Engineer: What surface does this nanobody cover on its target, the head decoration protein from Eubacteriales?

The target: MANLVEKREFTPKKFYAGEFPVVTDTGTAGKEIAQYDMIMSVTDSTSGAVTLEPATTAGIANVVGIAVNAAKAEEPVVYIMTGEVFADAVNIGAVDAAAAKAALRKLSIFLK

The starting nanobody: EVQLVESGGGLVQPGGSLRLSCAASGFLIRNNLMSWVRQAPGKGLEWIGVISVRGNTAYNPSLKSLVTISRDNSKNTLYLQMNSLRAEDTATYYCARFNVYFLGLYGDGYDIWGQGTTVTVSS

In silico complex, binder last:
Amino acid sequence: MANLVEKREFTPKKFYAGEFPVVTDTGTAGKEIAQYDMIMSVTDSTSGAVTLEPATTAGIANVVGIAVNAAKAEEPVVYIMTGEVFADAVNIGAVDAAAAKAALRKLSIFLK
Amino acid sequence: EVQLVESGGGLVQPGGSLRLSCAASGFLIRNNLMSWVRQAPGKGLEWIGVISVRGNTAYNPSLKSLVTISRDNSKNTLYLQMNSLRAEDTATYYCARFNVYFLGLYGDGYDIWGQGTTVTVSS
Repeated sequence: MANLVEKREFTPKKFYAGEFPVVTDTGTAGKEIAQYDMIMSVTDSTSGAVTLEPATTAGIANVVGIAVNAAKAEEPVVYIMTGEVFADAVNIGAVDAAAAKAALRKLSIFLK
Repeated sequence: EVQLVESGGGLVQPGGSLRLSCAASGFLIRNNLMSWVRQAPGKGLEWIGVISVRGNTAYNPSLKSLVTISRDNSKNTLYLQMNSLRAEDTATYYCARFNVYFLGLYGDGYDIWGQGTTVTVSS
């Protein structure tokens, strides 16, 4: 059997806050993403390729969810599209908290 | 009674192609994020790629030109198509189910693994 599973006694800060169904999707990081970053899609104007990046104020309309894993550029990202999560677990960077909450609510991600 | 069984491995010549299968039982693959992972002899695990519930894929950039992940939901089976194979692609190949609720306890969040199928690329 492969060695992908490691025993870990320490549990990270609780992320999930309720029973609203969690739906996930995957994409490719366009730049470095940290675990639990609010992320946005970015479309290359020439190729049409879509990548994921930490959300910015300018990109708030393109928020797609919250990253579950950390990723370097070009690596896979799994993210939640829906769910109830604790607000203090989500990394919103410099985005205004009320704006982030509103953008996530439109996706059915509810900050608690 | 949840199980994943990989098949389709074997000996293949350099430059060749191979399609691996991963049959799932006890759950529906269409409702789960699924991945392929490989382990070359004496090496650590290497992620190949993922396919989401919605069918979106993402791949390890070093392998992206080599591989394609697909699924047949009617057969409850995940596939890995590999092309232009080289000796360095010799490995045991695994499929795995992502469980978003295991993240943080087990690192990568994969709760169910197959036994693996071995691919040997050799002249």

Analyst: It covers a patch of strands and adjoining loops, including the target's Thr24 to Gly27, Tyr16, Val68 and Val78. Numbering runs sequentially along each chain, not by an antibody scheme. All structures and binding effects here are predicted, not measured.

Engineer: What does Y101F+G104D do in CDR3?

Analyst: The variant is expected to be a much stronger binder and becomes the incumbent. Tyr101 lies against the target's Tyr16 and Val22; Phe101, lacking the hydroxyl, keeps Tyr16 as the pose shifts. Neither Gly104 nor Asp104 makes a lasting contact. The contacts don't explain the gain, and neither edit can be credited alone.

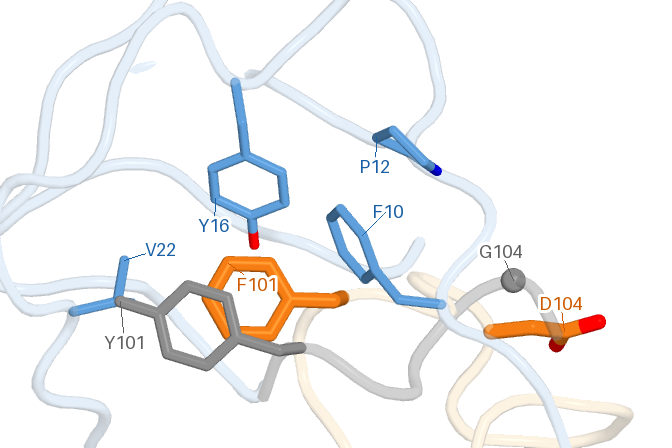
Y101F+G104D near target Tyr16 and Val22, with old side chains gray, new ones orange and target residues blue. Each close-up shows one of several predicted models, with close polar atoms joined by dashes; the text counts only contacts that most of the models share.

Engineer: And L33Y+V100A?

Analyst: It is far inferior by the score. The incumbent's Leu33, in CDR1, meets target Val78, while its Val100 touches target Val22 and Thr24 and makes a backbone hydrogen bond to target Tyr16. The variant has no reliable pose, so crowding by tyrosine and a gap left by alanine are only possibilities.

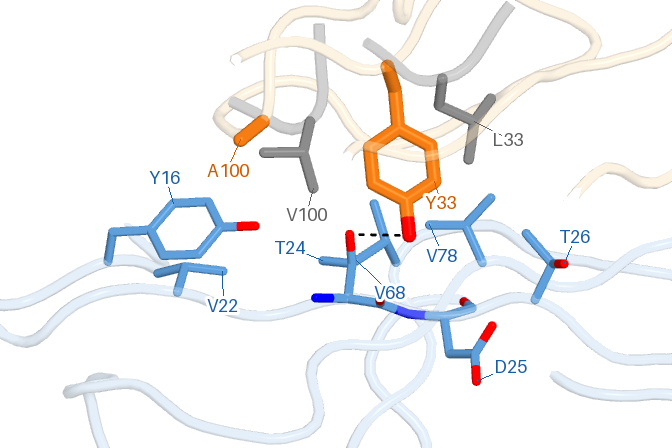
L33Y+V100A with target Tyr16, Val22, Thr24 and Val78.

Engineer: How about F102G+L105V?

Analyst: The calculation strongly disfavors it. Phe102 rests on target Arg8, and Leu105 reaches target Asn69, Pro76 and Val78. The variant cannot be placed with confidence; trimming both side chains plausibly removes packing that steadies CDR3.

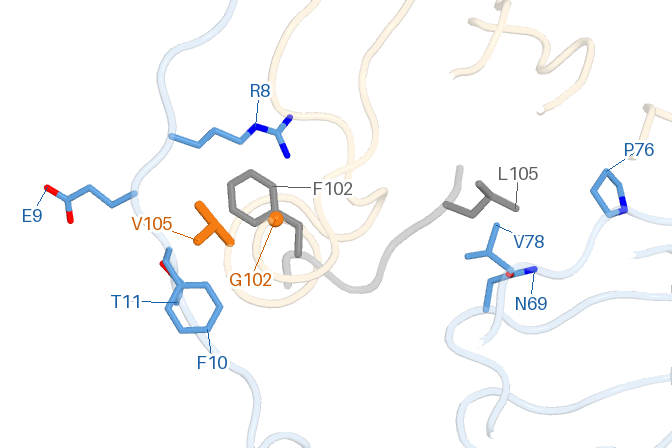
F102G+L105V laid onto the incumbent's pose, near target Arg8, Asn69, Pro76 and Val78.

Engineer: What comes of F98V+F101T?

Analyst: A much weaker binder is expected. Phe98 covers target Val68 and Val78, and Phe101 meets target Tyr16. Short, branched replacements probably cannot span those nonpolar surfaces, though there is no dependable pose to inspect.

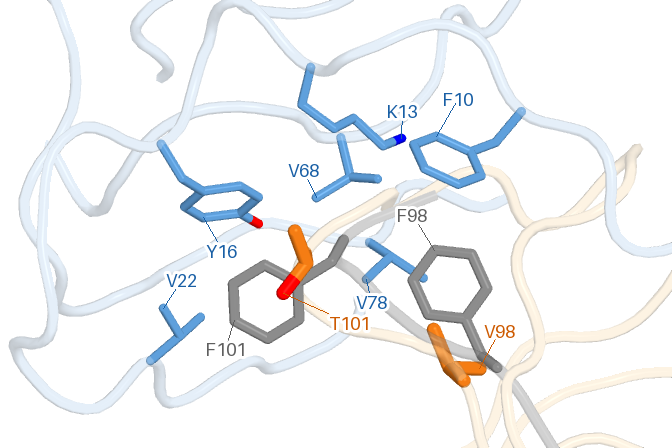
F98V+F101T beside target Tyr16, Val68 and Val78.

Engineer: And F102G+Y110P?

Analyst: By the score it is far inferior, and its placement is uncertain. Phe102 leans on target Arg8, which the binder's Tyr110 only grazes. Both variants containing F102G fare badly, but neither isolates it, and proline could itself distort CDR3.

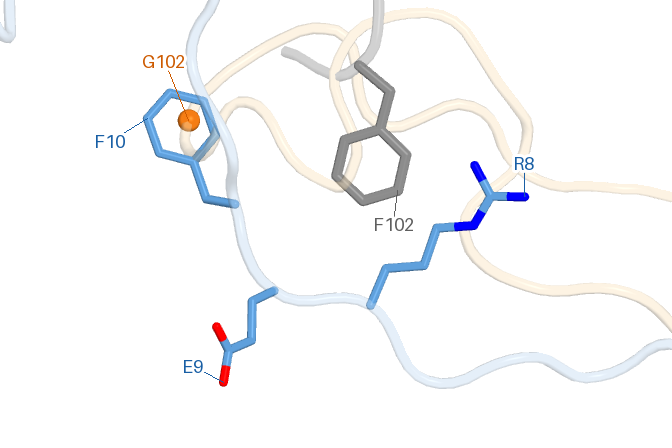
F102G laid onto the incumbent's pose, near target Arg8, Glu9 and Phe10.

Engineer: What about R54L+Y59N in CDR2?

Analyst: It is heavily disfavored by the calculation, and no trustworthy pose emerges. Arg54 forms a salt bridge with target Asp25 and touches target Met81; Tyr59 merely brushes target Glu74 and Pro76. Leucine cannot pair with a negative charge, a likely cost, although Y59N may contribute.

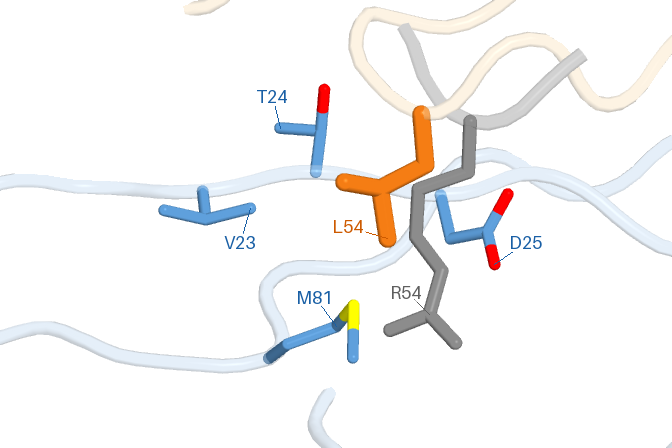
R54L beside target Asp25 and Met81.

Engineer: How does G107A fare?

Analyst: It is inferior by the score. Neither residue holds a target contact, but elsewhere the binder's Trp113 leaves target Val5. Glycine may permit a CDR3 shape that alanine hinders.

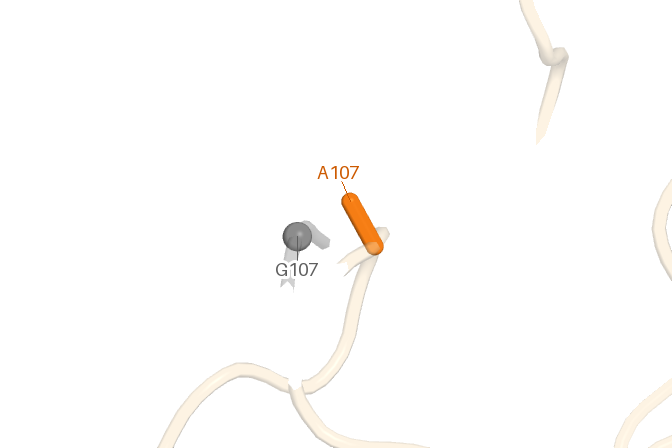
G107A, with no target residue close enough to draw.

Engineer: And A58W+D111N?

Analyst: That is expected to be a weaker binder. Ala58 sits against target Gly27 and Pro76. Trp58 keeps both, adds target Thr26 and hydrogen-bonds to target Thr28. However, the pose shifts, and the losses include binder Ser52's hydrogen bond to target Asp25 and binder Leu33's contact with target Val78. Position 111 only trades a glancing touch on target Arg8 for one on Glu6. The bulky ring may displace its neighbors.

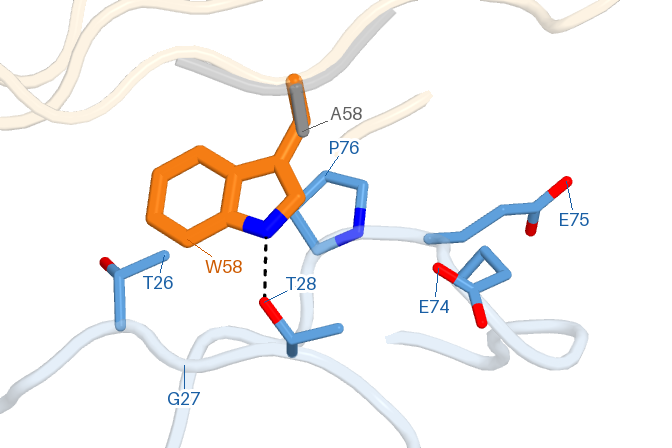
A58W near target Thr26, Gly27, Thr28 and Pro76, with the old binder laid onto the new pose.

Engineer: What does I29V+R30S+L103V+Y110T do?

Analyst: It is favored by the calculation and becomes the incumbent. Positions 29 and 30 in CDR1 have no stable contact before or after. Leu103 touches the target's Phe15, Tyr16, Tyr36 and Val68, with a backbone hydrogen bond to its Gln35; Val103 retains only Val68. Thr110 drops the faint touch on target Arg8. In the shifted pose, binder Val100 exchanges target Val22 for Val68, and binder Asp104 reaches target Lys13. Reseating may help, but no single edit earns the credit.

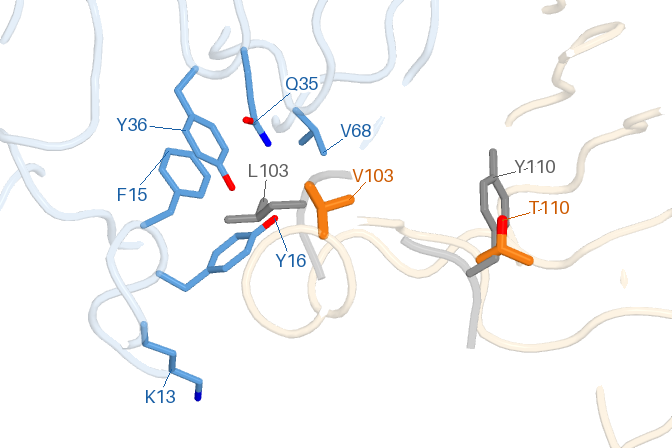
L103V+Y110T with target Lys13, Phe15, Tyr16, Gln35, Tyr36 and Val68.

Engineer: How about S52T?

Analyst: It is expected to be a far weaker binder. Ser52 hydrogen-bonds to target Asp25 and nestles against it and target Thr26. Threonine keeps the hydroxyl, so its extra methyl may not fit, though the variant's pose is too uncertain to show this.

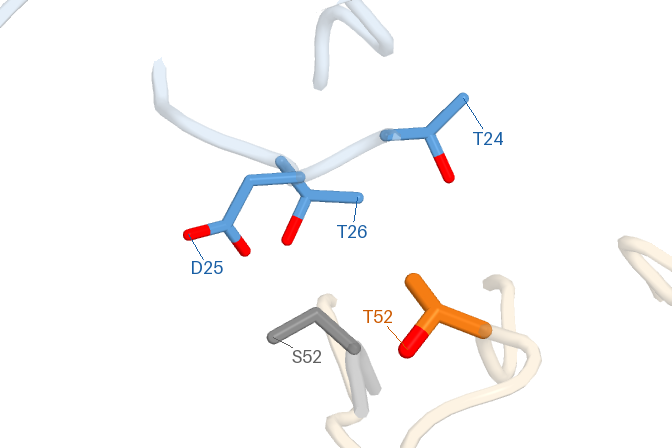
S52T beside target Thr24, Asp25 and Thr26.

Engineer: And T110F?

Analyst: It is superior by the score and is carried forward. Neither side chain settles against the target. The pose moves, bringing framework Trp47 onto target Asn69 and taking binder Asp104 off target Lys13. The benefit seems indirect, perhaps through the shape of CDR3.

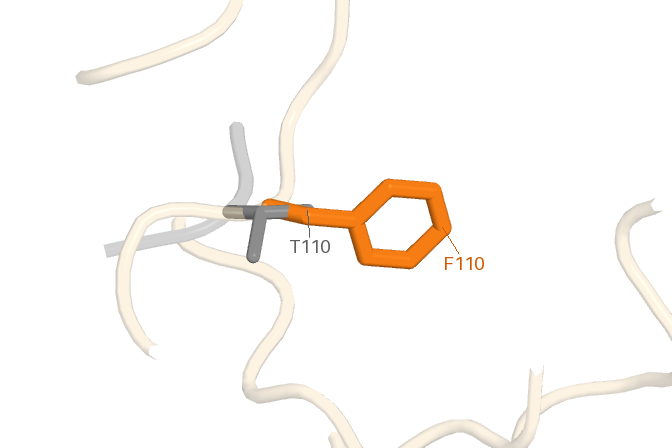
T110F, with no target residue near enough to show.

Engineer: What comes of F98L+D104K?

Analyst: The calculation disfavors it by a wide margin. Phe98 covers target Val68 and Val78, whereas Leu98 scarcely reaches Val78. Position 104 has no persistent contact with either charge. As the pose shifts, the binder's Leu33, Trp47 and Val103 also lose contacts. The missing ring is a plausible cause, but the charge reversal may matter too.

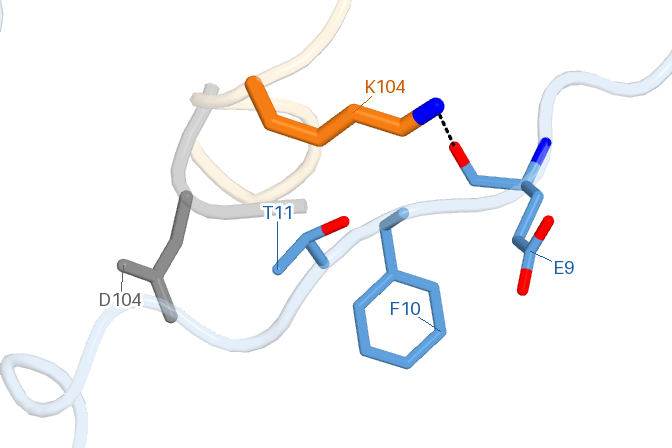
D104K near target Glu9, Phe10 and Thr11, with the old binder laid onto the new pose.

Engineer: How does A58H fare?

Analyst: A weaker binder is expected. His58 keeps alanine's contacts with target Gly27 and Pro76 and adds hydrogen bonds to target Thr26 and Thr28. Yet binder Ser52 loses its bond to target Asp25, and binder Leu33 leaves target Thr24 and Val78. As in the tryptophan variant, local gains apparently cost more useful contacts nearby.

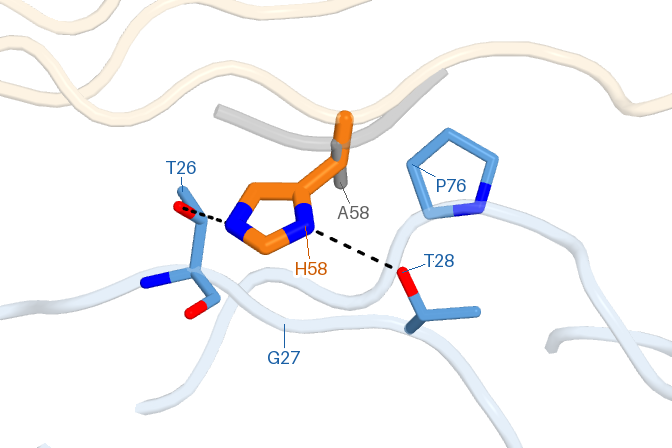
A58H beside target Thr26, Gly27, Thr28 and Pro76.

Engineer: And A58N+F101D?

Analyst: It is far inferior by the score, with no credible placement. Ala58 fits against target Gly27 and Pro76, and Phe101 now covers target Tyr16 and Val22. Asparagine may crowd the first site, while aspartate would bring a charge to the largely nonpolar second.

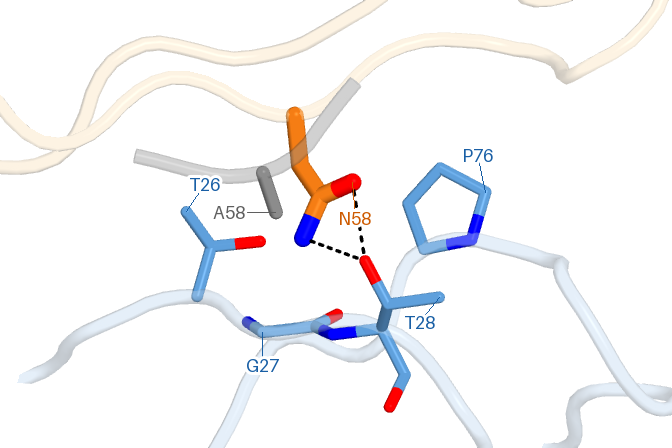
A58N near target Gly27 and Pro76.

Engineer: What about A58D+V103I?

Analyst: It is strongly disfavored by the calculation. Asp58 gives up target Gly27 and hydrogen-bonds to target Thr28; Ile103 keeps target Val68 and adds Asn69. The pose shifts, separating the binder's Leu33, Trp47 and Ser52 from the target's Thr24, Asn69 and Thr26, respectively. Those losses may outweigh the new bonds.

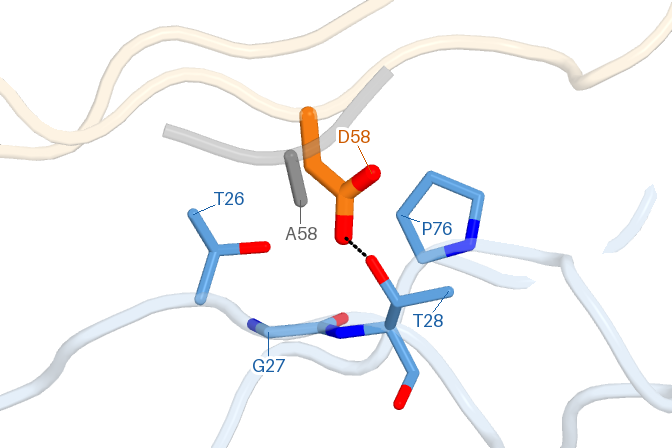
A58D near target Gly27, Thr28 and Pro76.

Engineer: And V103I alone?

Analyst: It is about level by the score, so the incumbent stays. Ile103 trades target Val68 for Asn69, while binder Asp104 gains a hydrogen bond to target Gln35 and contact with target Tyr36. This points to A58D as the likelier liability in the previous pair.

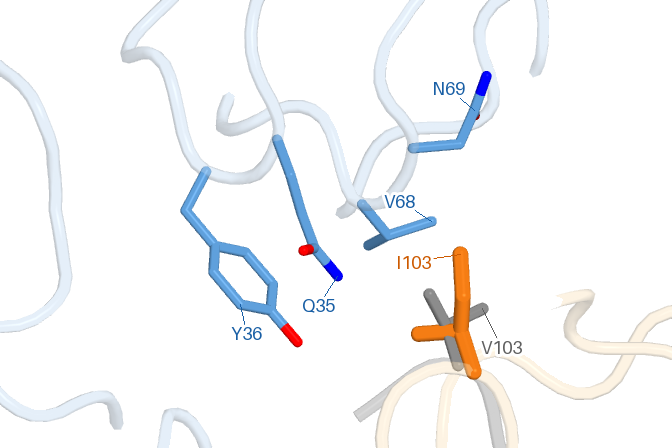
V103I with target Gln35, Tyr36, Val68 and Asn69.

Engineer: Which design is best overall?

Analyst: The one carrying I29V+R30S+Y101F+L103V+G104D+Y110F relative to the start. It is expected to be a much stronger binder than the starting design, and its interface is confidently predicted.

Its sequence: EVQLVESGGGLVQPGGSLRLSCAASGFLVSNNLMSWVRQAPGKGLEWIGVISVRGNTAYNPSLKSLVTISRDNSKNTLYLQMNSLRAEDTATYYCARFNVFFVDLYGDGFDIWGQGTTVTVSS

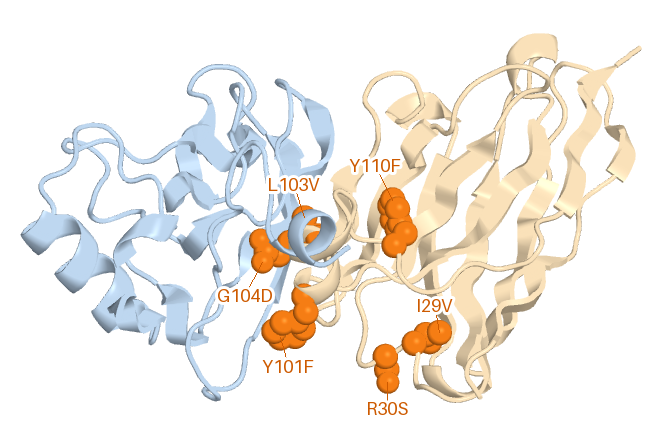
The whole final complex, with the target pale blue, the binder pale orange and side chains that differ from the start as orange spheres.

Engineer: What does this target want from a binder?

Analyst: The predictions favor polar partners around target Asp25: hydrogen bonds from the binder's Ser52 and Asn56, and a salt bridge from its Arg54. Alongside, they favor a small Ala58 against target Gly27 and Pro76. The binder's nonpolar Leu33, Phe98, Val100 and Val103 cover target Thr24, Val68 and Val78, with isoleucine tolerated at 103, and its Phe101 lies on target Tyr16 and Val22. Without steady contacts of their own, binder Gly107 is preferred to alanine and Phe110 to threonine.

The predictions argue against enlarging Ser52 or Ala58, even when position 58 gains hydrogen bonds. They also caution against removing the binder's Arg54 charge or its rings at 98, 101 and 102, though that evidence comes from combined edits.